Biochemist: The target is glutaredoxin from Reinekea: MRPILSENLAHPAIQAKLGGDQSLLNEVRQAIGRHAVVVVGMKQNPVVKSSRKLLDEQQVEHLYLEYGSYMSKWRERLAIKMWTGFETFPQIFIGGALIGGYTDLKALVAAGELKALLAAGSV

The starting binder is this nanobody: EVQLVESGGGLVQPGGSLTLSCAASGFTISNARLAWYRQAPGKKRELVAGINIVEVAKYMDSVKGRFTISRDNAKNSVYLQMNSLRAEDTAVYYCATSSFVGGKRLGPGEGGLLWGQGTLVTVSS

Backbone model:
Amino acid sequence: MRPILSENLAHPAIQAKLGGDQSLLNEVRQAIGRHAVVVVGMKQNPVVKSSRKLLDEQQVEHLYLEYGSYMSKWRERLAIKMWTGFETFPQIFIGGALIGGYTDLKALVAAGELKALLAAGSV
Amino acid sequence: EVQLVESGGGLVQPGGSLTLSCAASGFTISNARLAWYRQAPGKKRELVAGINIVEVAKYMDSVKGRFTISRDNAKNSVYLQMNSLRAEDTAVYYCATSSFVGGKRLGPGEGGLLWGQGTLVTVSS
């Protein structure tokens, strides 16, 4: 289990600040609940573009959520990273699970496991 | 050493209830979808219920309304509450997750999944 500071160890005066600007989390959570593949990314990120191209080449439909650029919405993106514990964008969710970023998706495709993972996630 | 360990199986009469537990070790389930599968004698393994990281659950048709899947990320565990059990529910029940979670391969996988060892549920008079 990755360490997360217990709320009991945070002074009550700062508890409302924990997790940062969470204004985008509901949309991300709803997308994960409704779609088999969700890519969470940002403008002007070539690895986001590469991830989406790879999914298209595999004929895998996905929902793409784009949140700002490195000049904007960095606080909101930080809150997503704090929620998942994954430190970079894109964040790729398949079958309601976080797979990782582009290099992780590429490894999954190279291992021939992407389609099996999609099938395992459908109930 | 990544493991899923099921428990809570046993012998129960038709109409009875059981709660199955799956404890994960070696990884954190918070970013993983988890599922229960079952395999009856002479039948292929079938998906019973799954729950994703935002707690959306899906069920096979024959168990809807009777079984409830849940997760407790703080305890690194997933549960299957089984009510109104029938003879047809007799099977070995397996906990499963993706063989990839959070950018990490959890194990060799079987059909893209990491499996527990199973727990036997027998529904019999």

Every structure and binding effect discussed here is a computational prediction, not a measurement.

Numbering straight along each chain, what happens on mutating the binder's Phe100 to Trp?

Structural biologist: Predicted affinity increases, and this mutant becomes the current lead. In CDR3, Phe100 rests against the target's helix residue Leu108. Tryptophan keeps that contact, reaches Ala107 and hydrogen-bonds to Glu113. The indole probably suits this spot because it offers both a broad nonpolar face and an NH donor, which phenylalanine lacks.

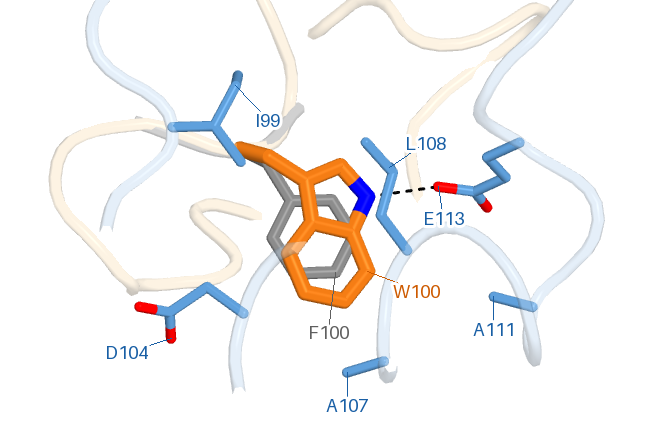
Phe100 (gray) to Trp (orange), with target residues in blue, including Ala107, Leu108 and Glu113. The close-ups each come from a single predicted structure, whose polar contacts are dashed; only those that persist from model to model count as bonds in the text.

Biochemist: What about Arg105 to Ala, in the same binder loop?

Structural biologist: It is predicted to weaken binding greatly. Arg105 forms a salt bridge with the target's Glu113, and with alanine the nanobody has no reliable placement. A methyl group has neither the charge nor the reach, so losing that pairing is the likely cause.

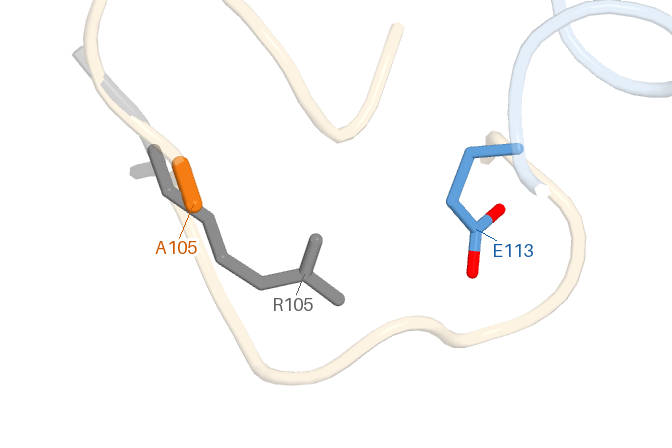
Arg105 to Ala, beside target Glu113.

Biochemist: And the binder's Gly103 to Tyr?

Structural biologist: The predicted effect is strongly negative. This CDR3 glycine makes a backbone hydrogen bond with Ile99, on a target strand. The mutant yields no trustworthy complex, so I can only infer that a ring is hard to fit where the main chains meet.

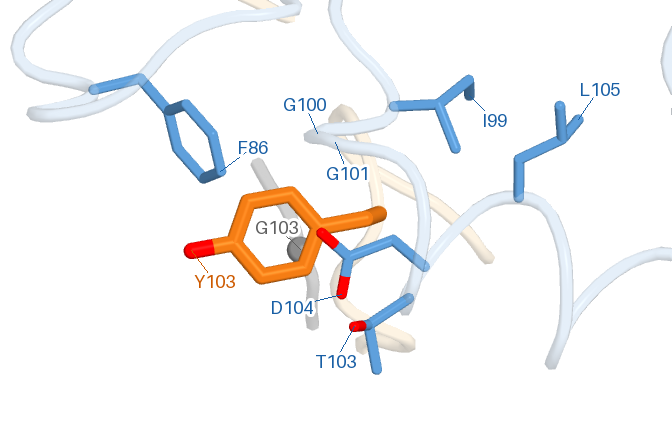
Gly103 to Tyr, overlaid on the lead's pose near target Ile99, Gly100 and Asp104.

Biochemist: In CDR1, how does Arg33 to Gln fare?

Structural biologist: It is predicted to be very harmful. Arg33 hydrogen-bonds to the backbone of the target's Ala120 and lies against Gly121. Glutamine leaves the binding mode unresolved. It can donate hydrogen bonds too, but may be too small to cover that helix end.

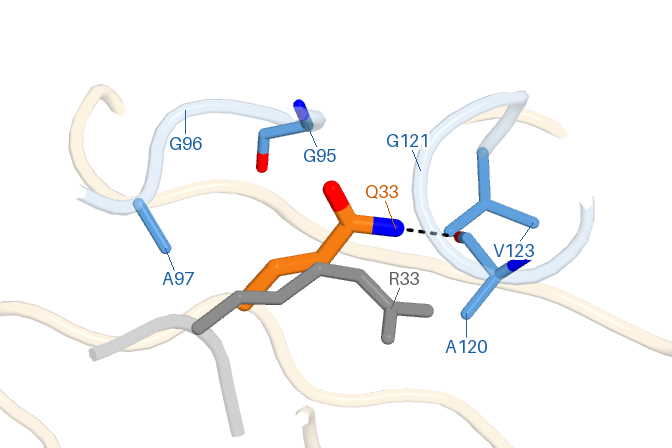
Arg33 to Gln, with target Ala120, Gly121 and Val123.

Biochemist: What does Ser99 to Arg do in CDR3?

Structural biologist: Predicted affinity decreases sharply. Ser99 only grazes the target's Glu113, and although arginine could in principle pair with that acid, no convincing complex emerges. There may be too little room for a long side chain, whatever its charge.

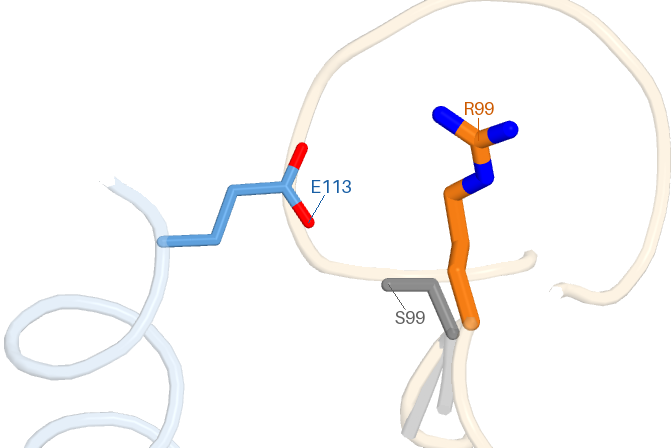
Ser99 to Arg, superimposed on the lead's pose beside target Glu113.

Biochemist: Suppose the binder mutation is Gly103 to Lys?

Structural biologist: That is predicted to impair binding severely. Glycine's backbone bond to the target's Ile99 gives way to an uncertain arrangement. Since flexible lysine fares as poorly as tyrosine, the trouble seems to go beyond the rigidity of a ring.

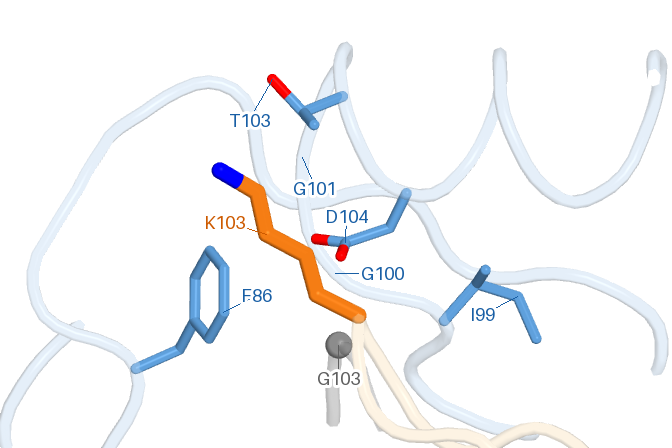
Gly103 to Lys, overlaid on the lead's pose near target Phe86, Ile99 and Asp104.

Biochemist: How about Asn31 to Gly in CDR1?

Structural biologist: A large negative effect is predicted. Asn31 hydrogen-bonds to the backbone of the target's Thr84, lies against Thr84 and Leu98, and pairs its own backbone with that of Leu98. The mutant cannot be placed with confidence. Removing the side chain probably costs an anchor and loosens the loop.

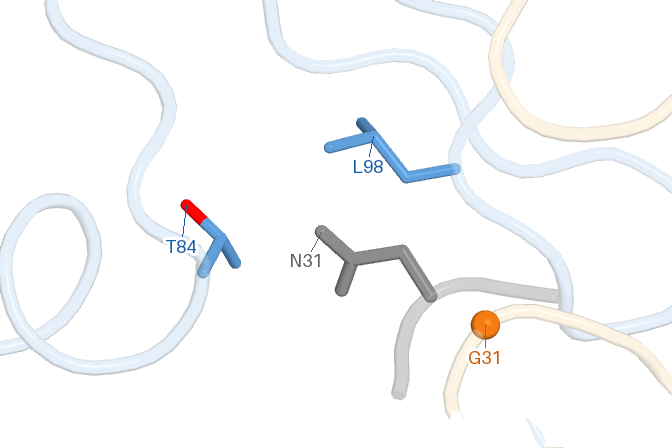
Asn31 to Gly, with target Thr84 and Leu98.

Biochemist: And Val54 to Gln in CDR2?

Structural biologist: It is predicted to weaken binding markedly. Val54 nestles against the target's Arg29 and Ile32, whereas glutamine gives no dependable geometry. A compact nonpolar group plausibly matches isoleucine and arginine's hydrocarbon stem better than a longer, polar amide does.

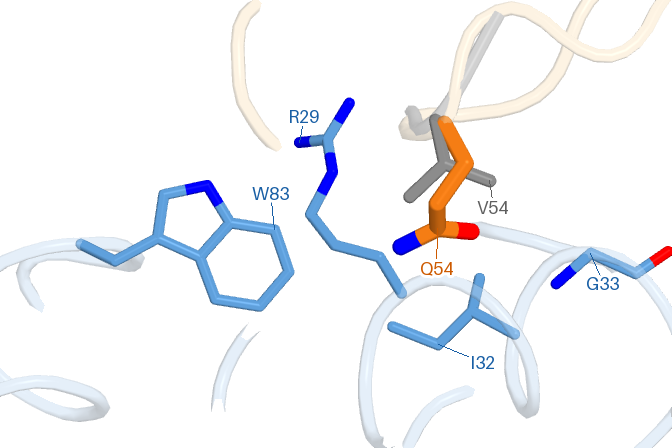
Val54 to Gln, set on the lead's pose near target Arg29, Ile32 and Trp83.

Biochemist: What comes of changing the binder's Arg33 to Tyr?

Structural biologist: This is predicted to strengthen binding greatly, so the current lead now carries Tyr33 alongside Trp100. Arginine's hydrogen bond to the target's Ala120 disappears, and tyrosine lies against both Ala120 and Gly121. The binder's Trp100 also gains packing with target Ala111 and Glu113. Given the glutamine result, I infer that these small residues favor a broad covering surface, and that the ring may help seat CDR3 as well.

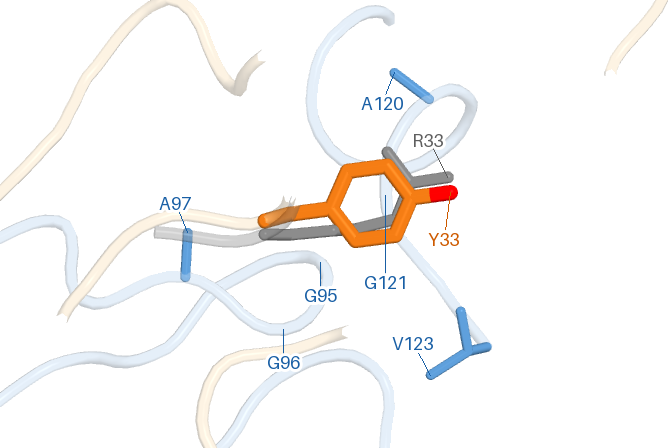
Arg33 to Tyr, with target Gly96, Ala120 and Gly121.

Biochemist: Within CDR2, what about Ile53 to Arg?

Structural biologist: Predicted affinity decreases steeply. Ile53 sits against the target's Ile32, Phe93 and Gly96, with a backbone hydrogen bond to Gly96. Arginine produces no credible docking, probably because it brings bulk and charge into a hydrophobic patch.

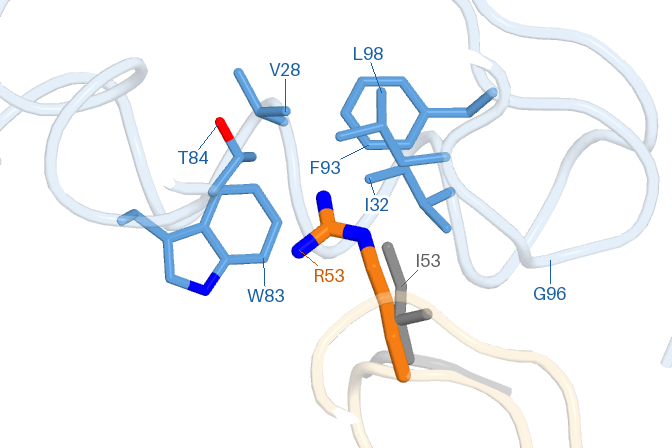
Ile53 to Arg, overlaid on the lead's pose among target Ile32, Phe93 and Gly96.

Biochemist: And next door in the binder, Asn52 to Val?

Structural biologist: The mutation is predicted to be highly harmful. Asn52 contacts the target's Gly96, and with valine the complex is poorly defined. That contact hardly explains so large an effect, though a beta-branched side chain might distort CDR2.

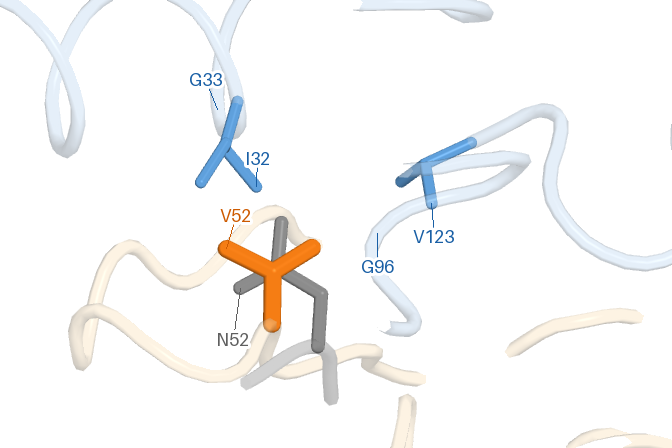
Asn52 to Val, with target Ile32, Gly33 and Gly96.

Biochemist: How does the binder's Gly103 to Ala compare with the current lead?

Structural biologist: It is predicted to impair binding heavily. The backbone hydrogen bond with the target's Ile99 is lost, and alanine merely brushes Ile99 and Asp104. Together with tyrosine and lysine, this suggests that the position needs glycine, for close approach or for its backbone angles.

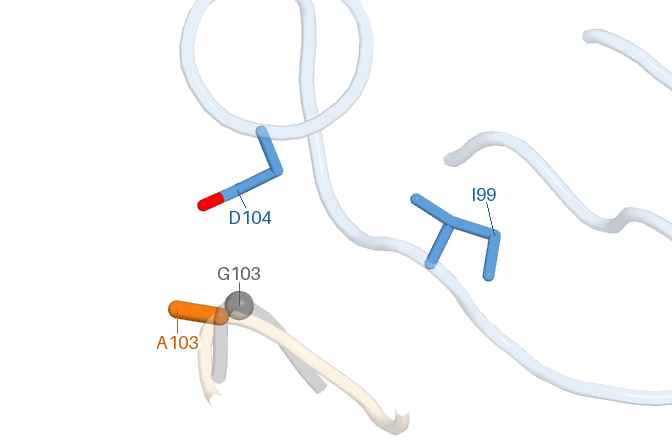
Gly103 to Ala, beside target Ile99 and Asp104.

Biochemist: What is the outcome of Ala32 to Leu in CDR1?

Structural biologist: The predicted effect is negative and large. Ala32 makes only glancing contact with the target's Gly96 and Ala97, and the leucine mutant has no clear bound position. The extra bulk may crowd that strand or disturb the binder's own loop.

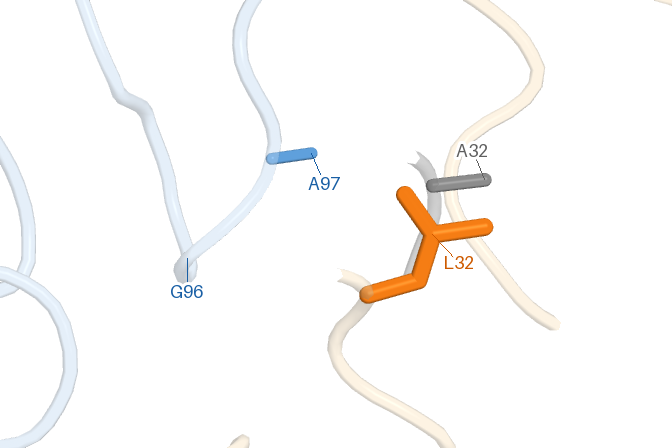
Ala32 to Leu, with target Gly96 and Ala97.

Biochemist: And Val56 to Trp in CDR2?

Structural biologist: It is predicted to be harmless but no real gain, so the current lead keeps valine. Val56 skims the target's Gly33. Tryptophan settles against Gly33 and Arg34, while the binder's framework Asn76 loses contact with target Met1. These changes may offset each other, or both may matter little.

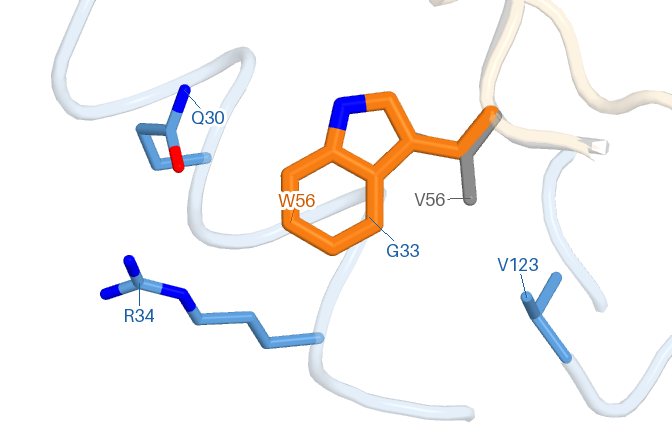
Val56 to Trp, with target Gln30, Gly33 and Arg34.

Biochemist: With Tyr33 now in the binder, what does Asn31 to Gly do?

Structural biologist: It is again predicted to weaken binding greatly. This time the complex is interpretable: the backbone bond to the target's Leu98 survives, but the hydrogen bond to Thr84 and the packing against Leu98 go. The binder's Ile53 also stops packing against target Gly96. That suggests backbone pairing alone is insufficient here.

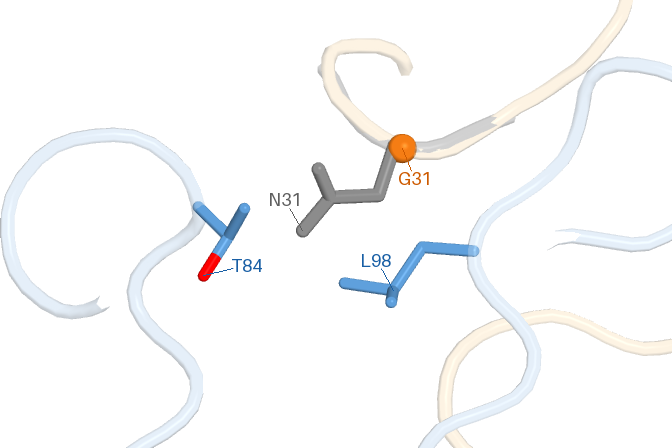
Asn31 to Gly, shown near target Thr84 and Leu98.

Biochemist: What about the binder's Ile53 to Trp?

Structural biologist: Predicted affinity decreases by a wide margin. Isoleucine's fit against the target's Ile32, Phe93 and Gly96 is replaced by an ill-defined complex. Tryptophan is largely nonpolar, so size or shape is the likelier problem.

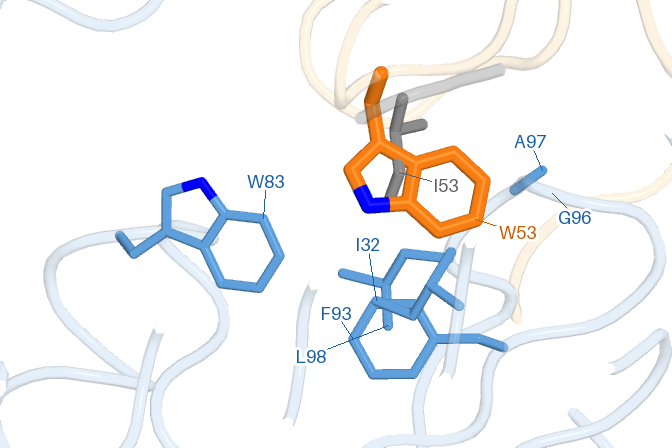
Ile53 to Trp, superimposed on the lead's pose among target Ile32, Trp83 and Phe93.

Biochemist: In CDR3, how does Gly102 to Leu turn out?

Structural biologist: It is predicted to be harmful, though less drastically than the Gly103 mutations. Gly102 pairs its backbone with the target's Leu98. Leucine keeps that bond, adds a backbone bond to Ile99 and presses against Phe86 and Leu98, while the binder's Val56 gains packing with target Gly33. These added contacts don't explain the loss, although loop strain is a possibility.

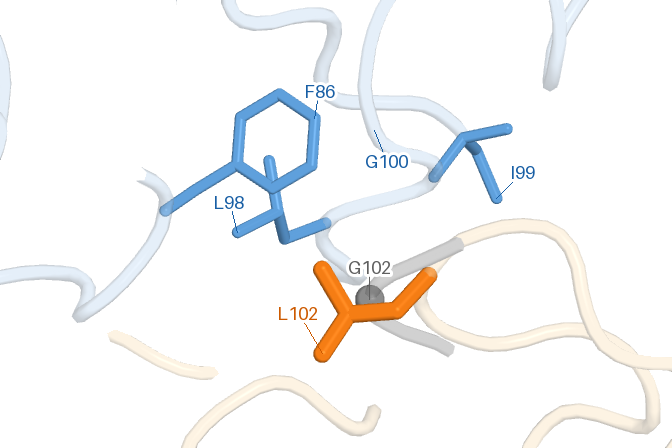
Gly102 to Leu, with target Phe86, Leu98 and Ile99.

Biochemist: And the binder's Ile53 to Leu?

Structural biologist: That is predicted to improve binding, and Leu53 joins the current lead. Like isoleucine, it contacts the target's Ile32, Phe93 and Gly96 and makes the backbone bond to Gly96, so the contacts alone don't show why. Its different branching may fit the patch more comfortably, without the bulk of arginine or tryptophan.

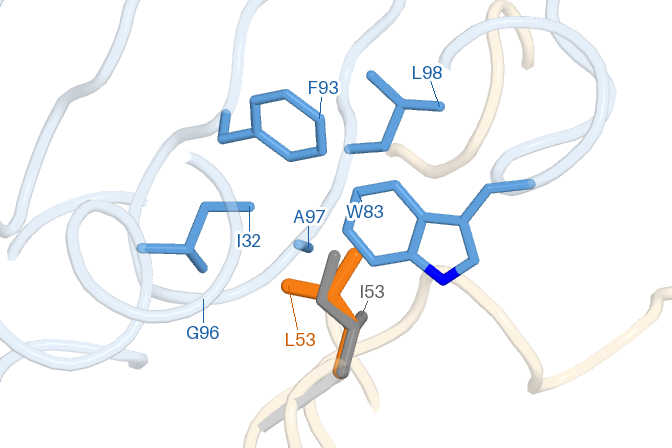
Ile53 to Leu, among target Ile32, Phe93 and Gly96.

Biochemist: Which design ranks highest overall?

Structural biologist: The one combining Arg33 to Tyr, Ile53 to Leu and Phe100 to Trp. Its predicted binding is far better than that of the starting nanobody, and its interface is modelled with confidence.

Its sequence is: EVQLVESGGGLVQPGGSLTLSCAASGFTISNAYLAWYRQAPGKKRELVAGINLVEVAKYMDSVKGRFTISRDNAKNSVYLQMNSLRAEDTAVYYCATSSWVGGKRLGPGEGGLLWGQGTLVTVSS

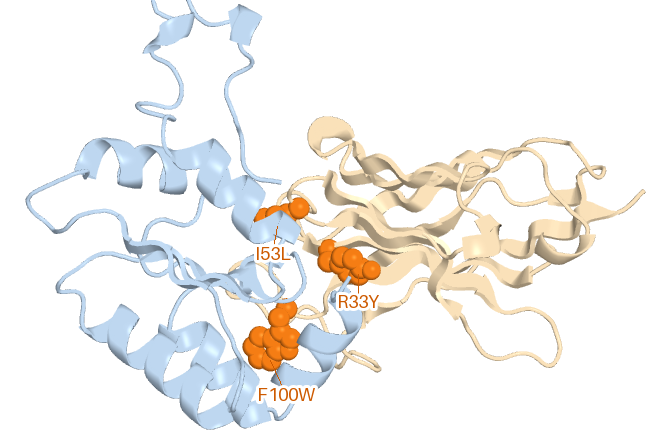
The whole final complex, with the target pale blue, the binder pale orange and its Tyr33, Leu53 and Trp100 side chains as orange spheres.

Biochemist: So what does this target want from a binder?

Structural biologist: The predictions favor backbone pairing with the target's Leu98 and Ile99, supplied by the binder's Asn31, Gly102 and Gly103, with the asparagine also reaching target Thr84. Around that, they favor aromatics on the helices: binder Tyr33 over target Ala120 and Gly121, and binder Trp100 against target Ala107, Leu108, Ala111 and Leu117. The target's Glu113 takes a hydrogen bond from that tryptophan and a salt bridge from binder Arg105. The patch around target Ile32 prefers modest aliphatic side chains, the binder's Leu53 and Val54.

In the binder, the predictions argue against replacing Gly102 or Gly103, stripping the side chain from Asn31 or Arg105, and putting large residues at positions 32, 53 or 99. They also disfavor glutamine at 33 or 54 and valine at 52. Position 56 tolerates tryptophan without benefit. Extra contacts alone do not raise predicted affinity, and the favored side chains fit their patch while leaving the backbone pairing intact.